# Shaping a nanobody against a Bacillales glycosyl transferase

The target is a glycosyl transferase from Bacillales, or possibly one domain of it. The site is mostly loops, with a helical tryptophan and tyrosine alongside. All structures and outcomes here come from a prediction model, and real binding may differ.

Target sequence: MKILLNYADINFRKQQKLNSKTGLNVGGFDKVIEFNPELLGDEFYKEHGSFVANNKKGAGYWIWKPYLILKTLLEYSNEGDYIFYCDSGAMFINSVEYLIEALEKSNQEILLTEIPLLEYQWTKKECFIELGCEGDEYKNTNQIQGGFILIKNSRNTIRFFENFMNVCSNYKLISDVMDENINKDLLSHRHDQSLLSLLAKREKLEVFRDISQYGIRPWQYIKPDRDYCIRKYPNSTYPQIVNLFRRDNWRKVLVKEKIKDLIGARLRY

Starting nanobody: EVQLVESGGGLVQTGDSLRLSCAASGSLSDVDWVAWFRQAPGKQRELVARVYSAGVTQYADFAKVRFTISRDTAKQTVYLQMSSLRPEDTAVYYCAVLDDLDLYWGQGTQVTVSS

Folding the sequences together gives this model.
Amino acid sequence: MKILLNYADINFRKQQKLNSKTGLNVGGFDKVIEFNPELLGDEFYKEHGSFVANNKKGAGYWIWKPYLILKTLLEYSNEGDYIFYCDSGAMFINSVEYLIEALEKSNQEILLTEIPLLEYQWTKKECFIELGCEGDEYKNTNQIQGGFILIKNSRNTIRFFENFMNVCSNYKLISDVMDENINKDLLSHRHDQSLLSLLAKREKLEVFRDISQYGIRPWQYIKPDRDYCIRKYPNSTYPQIVNLFRRDNWRKVLVKEKIKDLIGARLRY
Amino acid sequence: EVQLVESGGGLVQTGDSLRLSCAASGSLSDVDWVAWFRQAPGKQRELVARVYSAGVTQYADFAKVRFTISRDTAKQTVYLQMSSLRPEDTAVYYCAVLDDLDLYWGQGTQVTVSS
């Protein structure tokens, strides 16, 4: 079974509806689970409710994301099922079957993609220290993103996401809390994404090309204030799976991307 | 999108104090950081001071003693208090905000310190 998982509060509900609709009609999912703050449930709020209430950014720095992924693995799916977490600000333009095929060829059970931005600028030092990830293979490599996560349900993936939930439950790590001795090169901490990235690197997972238009044209990441590394992914032969519009008008973004394809903008990288 | 407008620059003498202001068109409560940068003629833009969302401040070595960054989230305004100004502080001063992956810049305000 192929299960799409998304989340939205009232401000993102329209985006969530488009994600779910295109997931079923184009993405090839059998089922969609639309989560919201009310569906997190009493157990979540008993443990994390005070943290969420006191930390409005990301509704508790995105701590709901590892919780919902683990809940879906344990309660709403079976061994061998595929769970795909997708940010609600994306619409499907191709089938998830392309990603499943790539995952099966890799002999992994988790498909993660990276952004072309180096981890040391986007993860605070406390995370490197606490997770034992202080080597250059963690700091001087691209960050793995948390917006698109394909998972094959298994004992091993459940264990991985249990660990992810446990690490994110350490509020010192997931939050923006930091001492006065911040690392000089830090641009911004990326919360759940920073923690996922380090855990995936510690497991030495093979990473894949971004499934959005930004995997084809990564130039949105090239700015003067940051270091970047644009890589090739020979085993990521799939087409663009989602069009990422975030808070923009999805029709305008879709038209812009078609124009860029026609004029060969991808060749400028 | 955030628009940033700096003010308070001008011509001052060595040893003077000056307060720069940066008015934001949107909320600064959820941004990753607010900062001041400067660029002297022929030089690269450099960080002066930054305030992260958690309230932690970061200062360039030349600014640690003489400059103070602050913000008023109710007024959506960022300040740079500069004291004991020196001729080498002559530059265009830029307000900057990071919101997620989006870096926003003001147009800059000129500070000139005469000897």

Residues are numbered sequentially along each chain, not by an antibody scheme. At the start, the binder's CDR1 and CDR2 loops meet the target from Asp176 to Ser188, with Lys57 nearby, while CDR3 reaches target Trp122, Arg190, Tyr221, Asp225 and Arg226. Each step swaps binder residues in the current lead, the best design so far.

## Step 1

Q: What comes of swapping tryptophan 33 to arginine, tyrosine 52 to phenylalanine and leucine 98 to arginine? Trp33 (CDR1) hydrogen-bonds to the target's Leu187 backbone. Tyr52 (CDR2) lies against target Ile182 and Leu186, bonding to the latter's backbone, and Leu98 (CDR3) rests on target Trp122.

A: Computed binding goes down sharply. The model cannot place the binder reliably, and no single swap can be blamed yet.

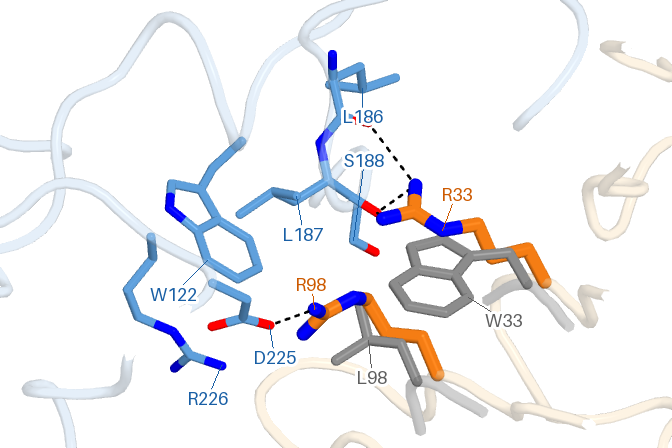
Leucine 98 and tryptophan 33 to arginine near target Trp122, Leu187 and Asp225, with old side chains gray, new ones orange and target residues blue. Only one of the repeated predictions is pictured each time, with dashes for its possible hydrogen bonds; some don't hold up in repeat predictions, and the text doesn't count them.

## Step 2

Q: What about aspartate 30 to tyrosine, tryptophan 33 to phenylalanine and arginine 50 to tryptophan? Asp30 (CDR1) grazes target Lys57, while Trp33 and Arg50 (CDR2) bond to the backbone of target Leu187 and Leu186, respectively.

A: The variant is predicted to bind far worse, with no trustworthy pose. Disturbing both backbone bonds may contribute.

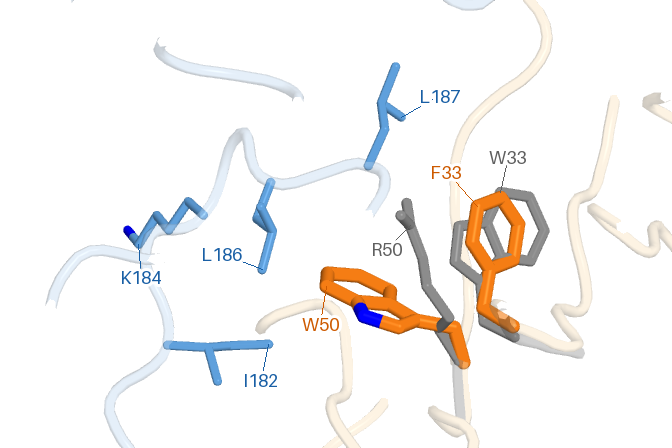
Arginine 50 to tryptophan and tryptophan 33 to phenylalanine, overlaid on the earlier pose near target Leu186 and Leu187.

## Step 3

Q: How does tryptophan 33 to arginine fare alone, replacing the ring that bonds to target Leu187?

A: It is predicted to be very harmful, leaving the placement uncertain. This swap could account for step 1 by itself. A flexible, charged chain is probably a poor substitute for a ring here.

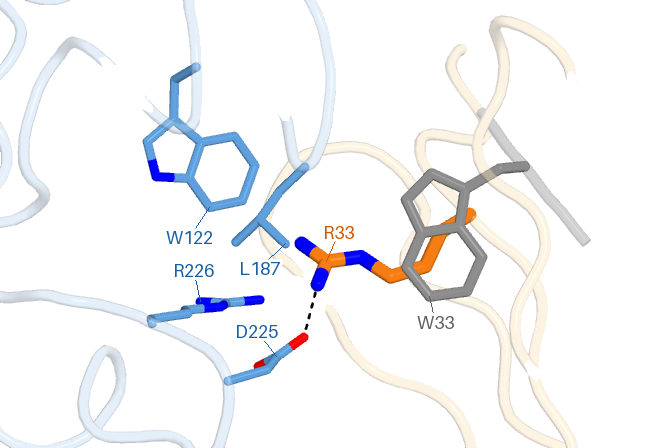
Tryptophan 33 to arginine, with target Trp122, Leu187, Asp225 and Arg226.

## Step 4

Q: What follows from serine 53 to leucine, aspartate 100 to asparagine and leucine 101 to valine? Ser53 (CDR2) hydrogen-bonds to target Asp176. In CDR3, Asp100 forms a salt bridge with target Arg190, and Leu101 sits against target Trp122 and Tyr221, its backbone bonding to Arg226.

A: The trio comes out far behind in the prediction, without a dependable pose. It removes a hydroxyl, a charge and some hydrophobic reach, whose effects cannot be separated.

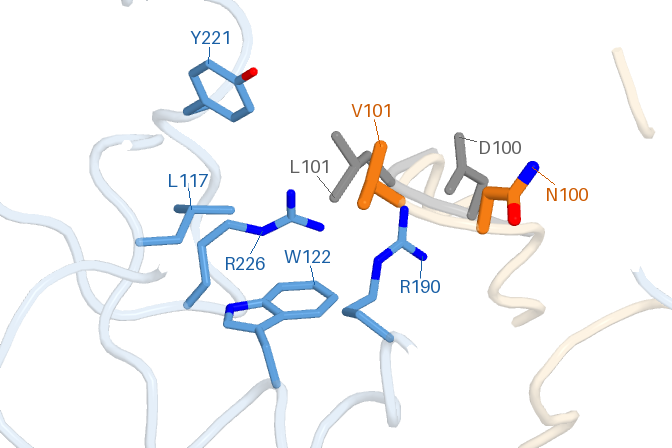
Leucine 101 to valine and aspartate 100 to asparagine, overlaid on the earlier pose near target Trp122, Arg190 and Tyr221.

## Step 5

Q: What happens with aspartate 30 to threonine, arginine 50 to serine and serine 53 to aspartate? The old residues brush target Lys57, bond to the Leu186 backbone and bond to Asp176, respectively.

A: They are predicted to weaken binding greatly, and no clear pose emerges. Serine may be too short to replace Arg50, and the new aspartate may repel target Asp176.

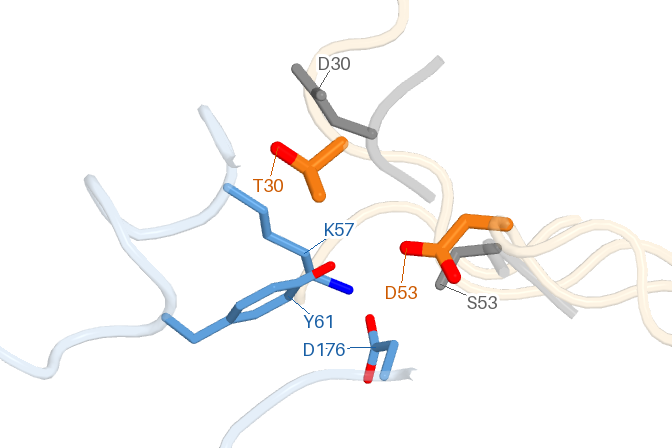
Serine 53 to aspartate and aspartate 30 to threonine, overlaid on the earlier pose near target Lys57 and Asp176.

## Step 6

Q: And valine 31 to isoleucine, tyrosine 52 to phenylalanine and aspartate 100 to lysine? Val31 (CDR1) skims target Lys57, Tyr52 contacts Ile182 and Leu186, and Asp100 pairs with Arg190.

A: Computed binding drops steeply, and the pose is unreliable. Lysine facing the target's positive Arg190 is a plausible cause, though it is not tested alone.

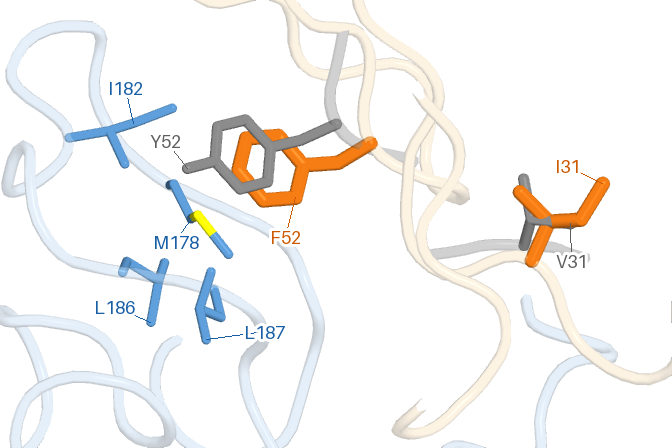
Tyrosine 52 to phenylalanine and valine 31 to isoleucine, with target Met178, Ile182 and Leu186.

## Step 7

Q: How do tyrosine 52 to phenylalanine, leucine 98 to arginine and aspartate 100 to glycine work together? The old side chains meet target Ile182 and Leu186, Trp122, and Arg190, respectively.

A: This combination is predicted to bind better and becomes the current lead. Phe52 loses the backbone bond but nestles against target Met178 and Ile182. Arg98 contacts target Ser188 and forms a salt bridge with Asp225, despite the like charge of Arg226 nearby. Gly100 gives up its salt bridge and makes little contact. The new charge pair may help, but the credit belongs to the group.

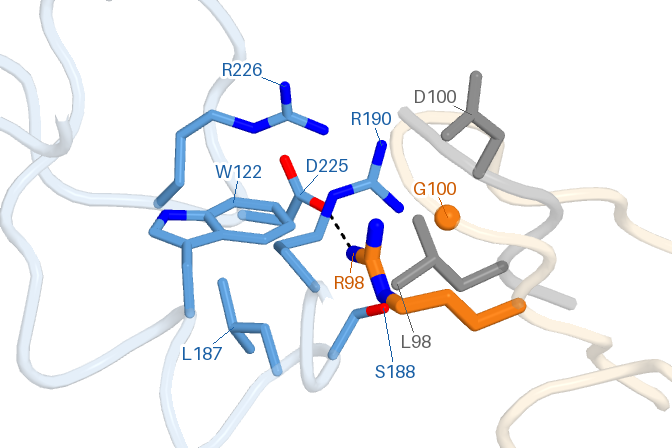
Leucine 98 to arginine and aspartate 100 to glycine, with target Ser188, Arg190, Asp225 and Arg226.

## Step 8

Q: What does arginine 98 to glycine do, removing the side chain that meets target Ser188 and Asp225?

A: The swap is predicted to be very harmful, and the model finds no convincing pose. Arg98 appears to anchor this lead, although glycine may also loosen CDR3.

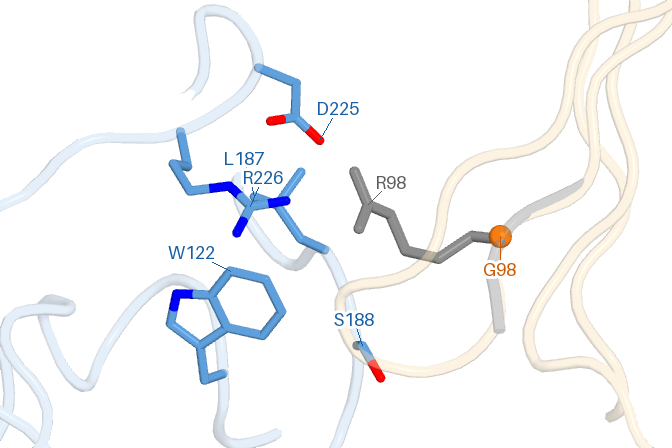
Arginine 98 to glycine, overlaid on the earlier pose near target Ser188, Asp225 and Arg226.

## Step 9

Q: What about tryptophan 33 to tyrosine, where the old ring bonds to the target's Leu187 backbone?

A: Computed binding goes up substantially, making this the current lead. Tyr33 trades the hydrogen bond for packing against Leu187. Binder Arg50 gains bonds to the backbone of target Asn183, Lys184 and Leu186, while Phe52 leaves Ile182. The smaller ring probably lets this target loop settle against Arg50.

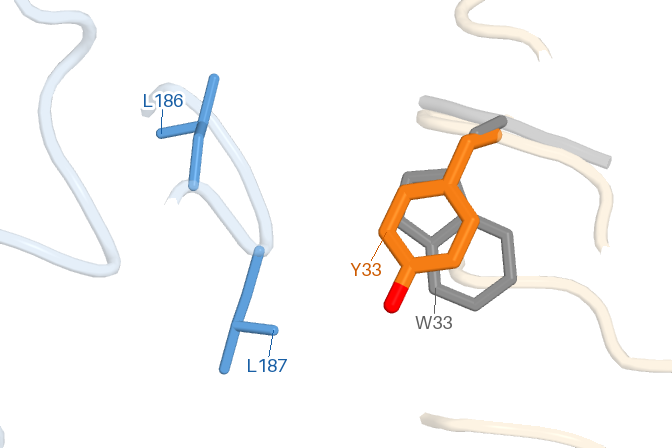
Tryptophan 33 to tyrosine beside target Leu186 and Leu187.

## Step 10

Q: What results from tyrosine 33 to phenylalanine, phenylalanine 52 to leucine and leucine 101 to tyrosine? These residues rest on target Leu187, Met178, and the Trp122 and Tyr221 pair, respectively.

A: The variant falls far behind in the prediction. Tyr101 adds contacts with target Ile115, Leu117 and Gln193, and Leu52 keeps Met178. However, the binder shifts, Phe33 hardly reaches Leu187, and Arg50 loses its backbone bonds. Those losses seem to outweigh the added contacts.

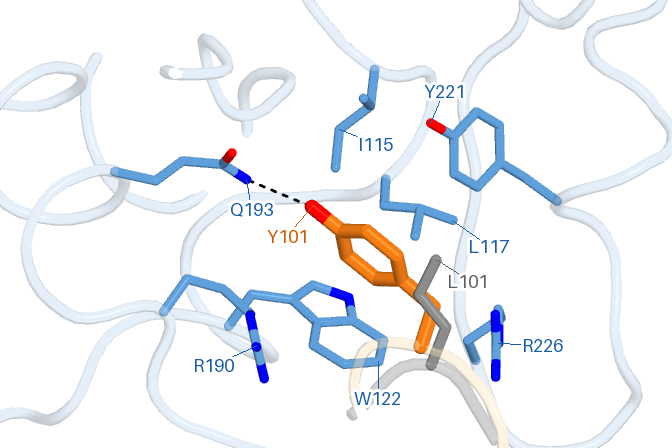
Leucine 101 to tyrosine among target Ile115, Leu117, Trp122, Gln193 and Tyr221.

## Step 11

Q: How does valine 56 to threonine fare? This CDR2 valine lies against target Met178 and Glu180.

A: It is predicted to weaken binding. Thr56 bonds to the Met178 backbone and touches Ile182, and binder Phe52 and Ser53 gain contacts. Yet binder Arg50 and Gln58 both release the target's Asn183 backbone, which may be the greater cost.

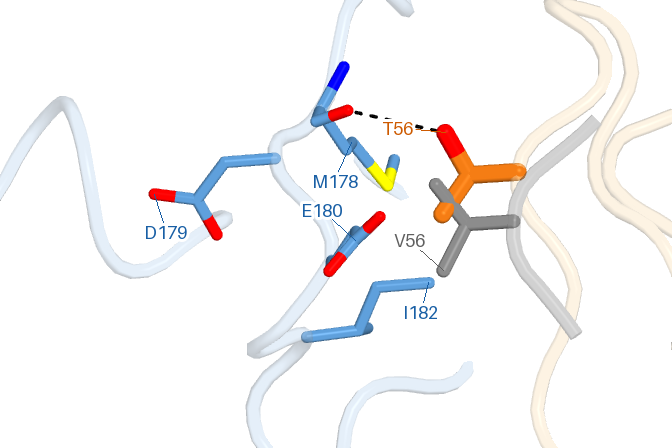
Valine 56 to threonine near target Met178, Glu180 and Ile182.

## Step 12

Q: What happens with arginine 98 to isoleucine? Arg98 now leans on target Leu187 and pairs with Asp225.

A: Computed binding goes down a long way. Ile98 only brushes target Trp122, Leu187 and Ser188, the binder moves, and Arg50 loses its bond to Lys184. Together with step 8, this suggests that arginine's reach and charge matter.

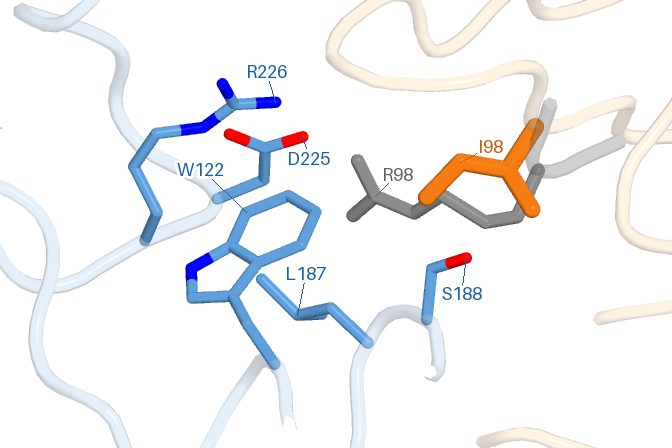
Arginine 98 to isoleucine, with target Trp122, Leu187, Ser188 and Asp225.

## Step 13

Q: What about glycine 100 to tyrosine, at a position only lightly touching target Trp122, Ser188 and Arg190?

A: The design is predicted to bind much worse. Tyr100 presses against Trp122 and Arg190, but the pose changes, and binder Tyr33 and Asp32 lose their packing against target Leu187 and Ser188. The bulky ring probably pushes the binder out of position.

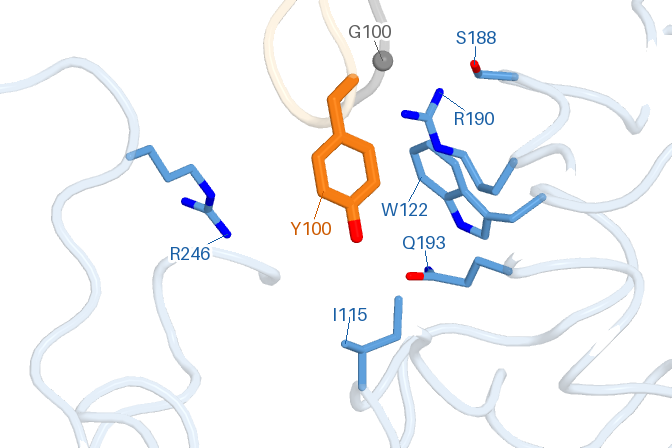
Glycine 100 to tyrosine near target Trp122, Ser188 and Arg190.

## Step 14

Q: What comes of leucine 101 to arginine? Leu101 lies against target Trp122 and Tyr221, with a backbone bond to Arg226.

A: This is predicted to weaken binding severely. Arg101 keeps those contacts and adds a hydrogen bond to Tyr221, but it approaches target Arg246. Repulsion may explain why the binder shifts and its Arg50 and Gln58 let go of target Asn183.

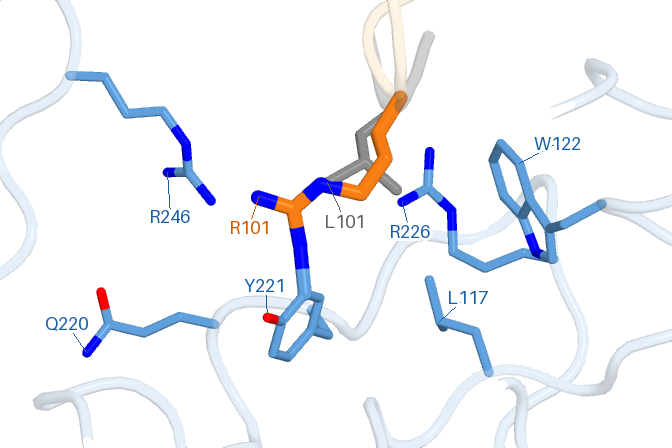
Leucine 101 to arginine, with target Trp122, Tyr221, Arg226 and Arg246.

## Step 15

Q: How do phenylalanine 52 to methionine, alanine 54 to tryptophan and glycine 100 to tryptophan fare? Phe52 rests on target Met178, Ala54 (CDR2) skims Asp176 through Met178, and Gly100 grazes Trp122, Ser188 and Arg190.

A: They come out far behind in the prediction, with no reliable placement. Crowding by the tryptophans would fit step 13, but no swap is isolated.

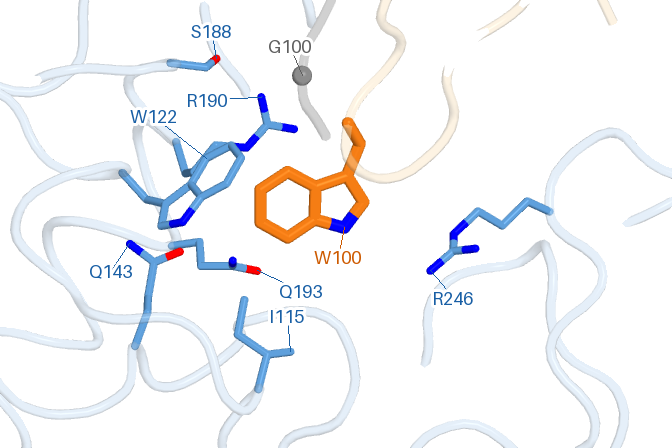
Glycine 100 to tryptophan near target Trp122, Ser188 and Arg190.

## Step 16

Q: What follows from phenylalanine 52 to glutamate, serine 53 to arginine and arginine 98 to lysine? Phe52 contacts target Met178, Ser53 brushes Asp176, and Arg98 meets Leu187 and Asp225.

A: Computed binding plunges, and the pose is uncertain. Glutamate may suit the nonpolar Met178 poorly. Whether lysine alone could replace Arg98 remains open.

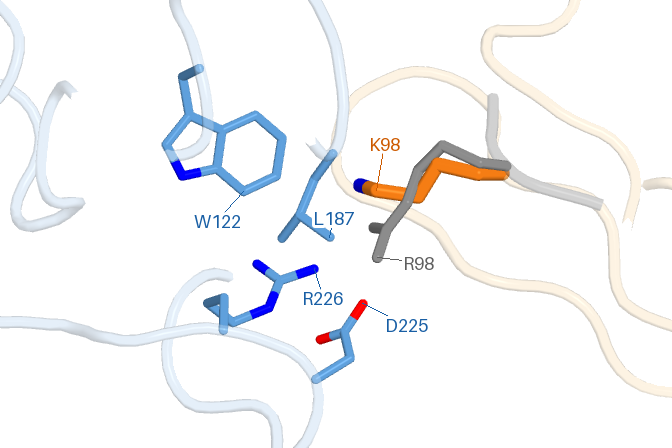
Arginine 98 to lysine, overlaid on the earlier pose near target Leu187, Asp225 and Arg226.

## The resulting design

The best design is the lead from step 9, which has a confident modelled interface and is predicted to bind far better than the start. It carries tryptophan 33 to tyrosine, tyrosine 52 to phenylalanine, leucine 98 to arginine and aspartate 100 to glycine.

Final sequence: EVQLVESGGGLVQTGDSLRLSCAASGSLSDVDYVAWFRQAPGKQRELVARVFSAGVTQYADFAKVRFTISRDTAKQTVYLQMSSLRPEDTAVYYCAVRDGLDLYWGQGTQVTVSS

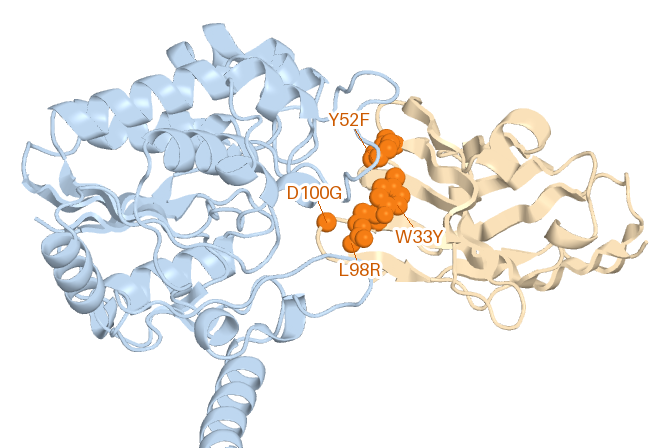
The final complex, with the target pale blue, the binder pale orange and the changed side chains as orange spheres.

## What this target wants

The predictions favor a binder that holds the target loop from Asn183 to Ser188. Binder Tyr33 supplies a ring against Leu187, Arg50 and Gln58 donate hydrogen bonds to the loop's backbone, and Asp32 engages Ser188 and Lys57. Nonpolar Phe52 and Val56 cover target Met178.

In CDR3, the predictions favor a long, positive arginine at 98 reaching target Asp225, a small residue at 100, and a hydrophobic leucine at 101 against target Trp122 and Tyr221.

They argue against arginine at 33 or 101, glycine or isoleucine at 98, threonine at 56 and bulky rings at 100. Added contacts tend not to pay when they shift the binder or cost it its hold on the target's backbone.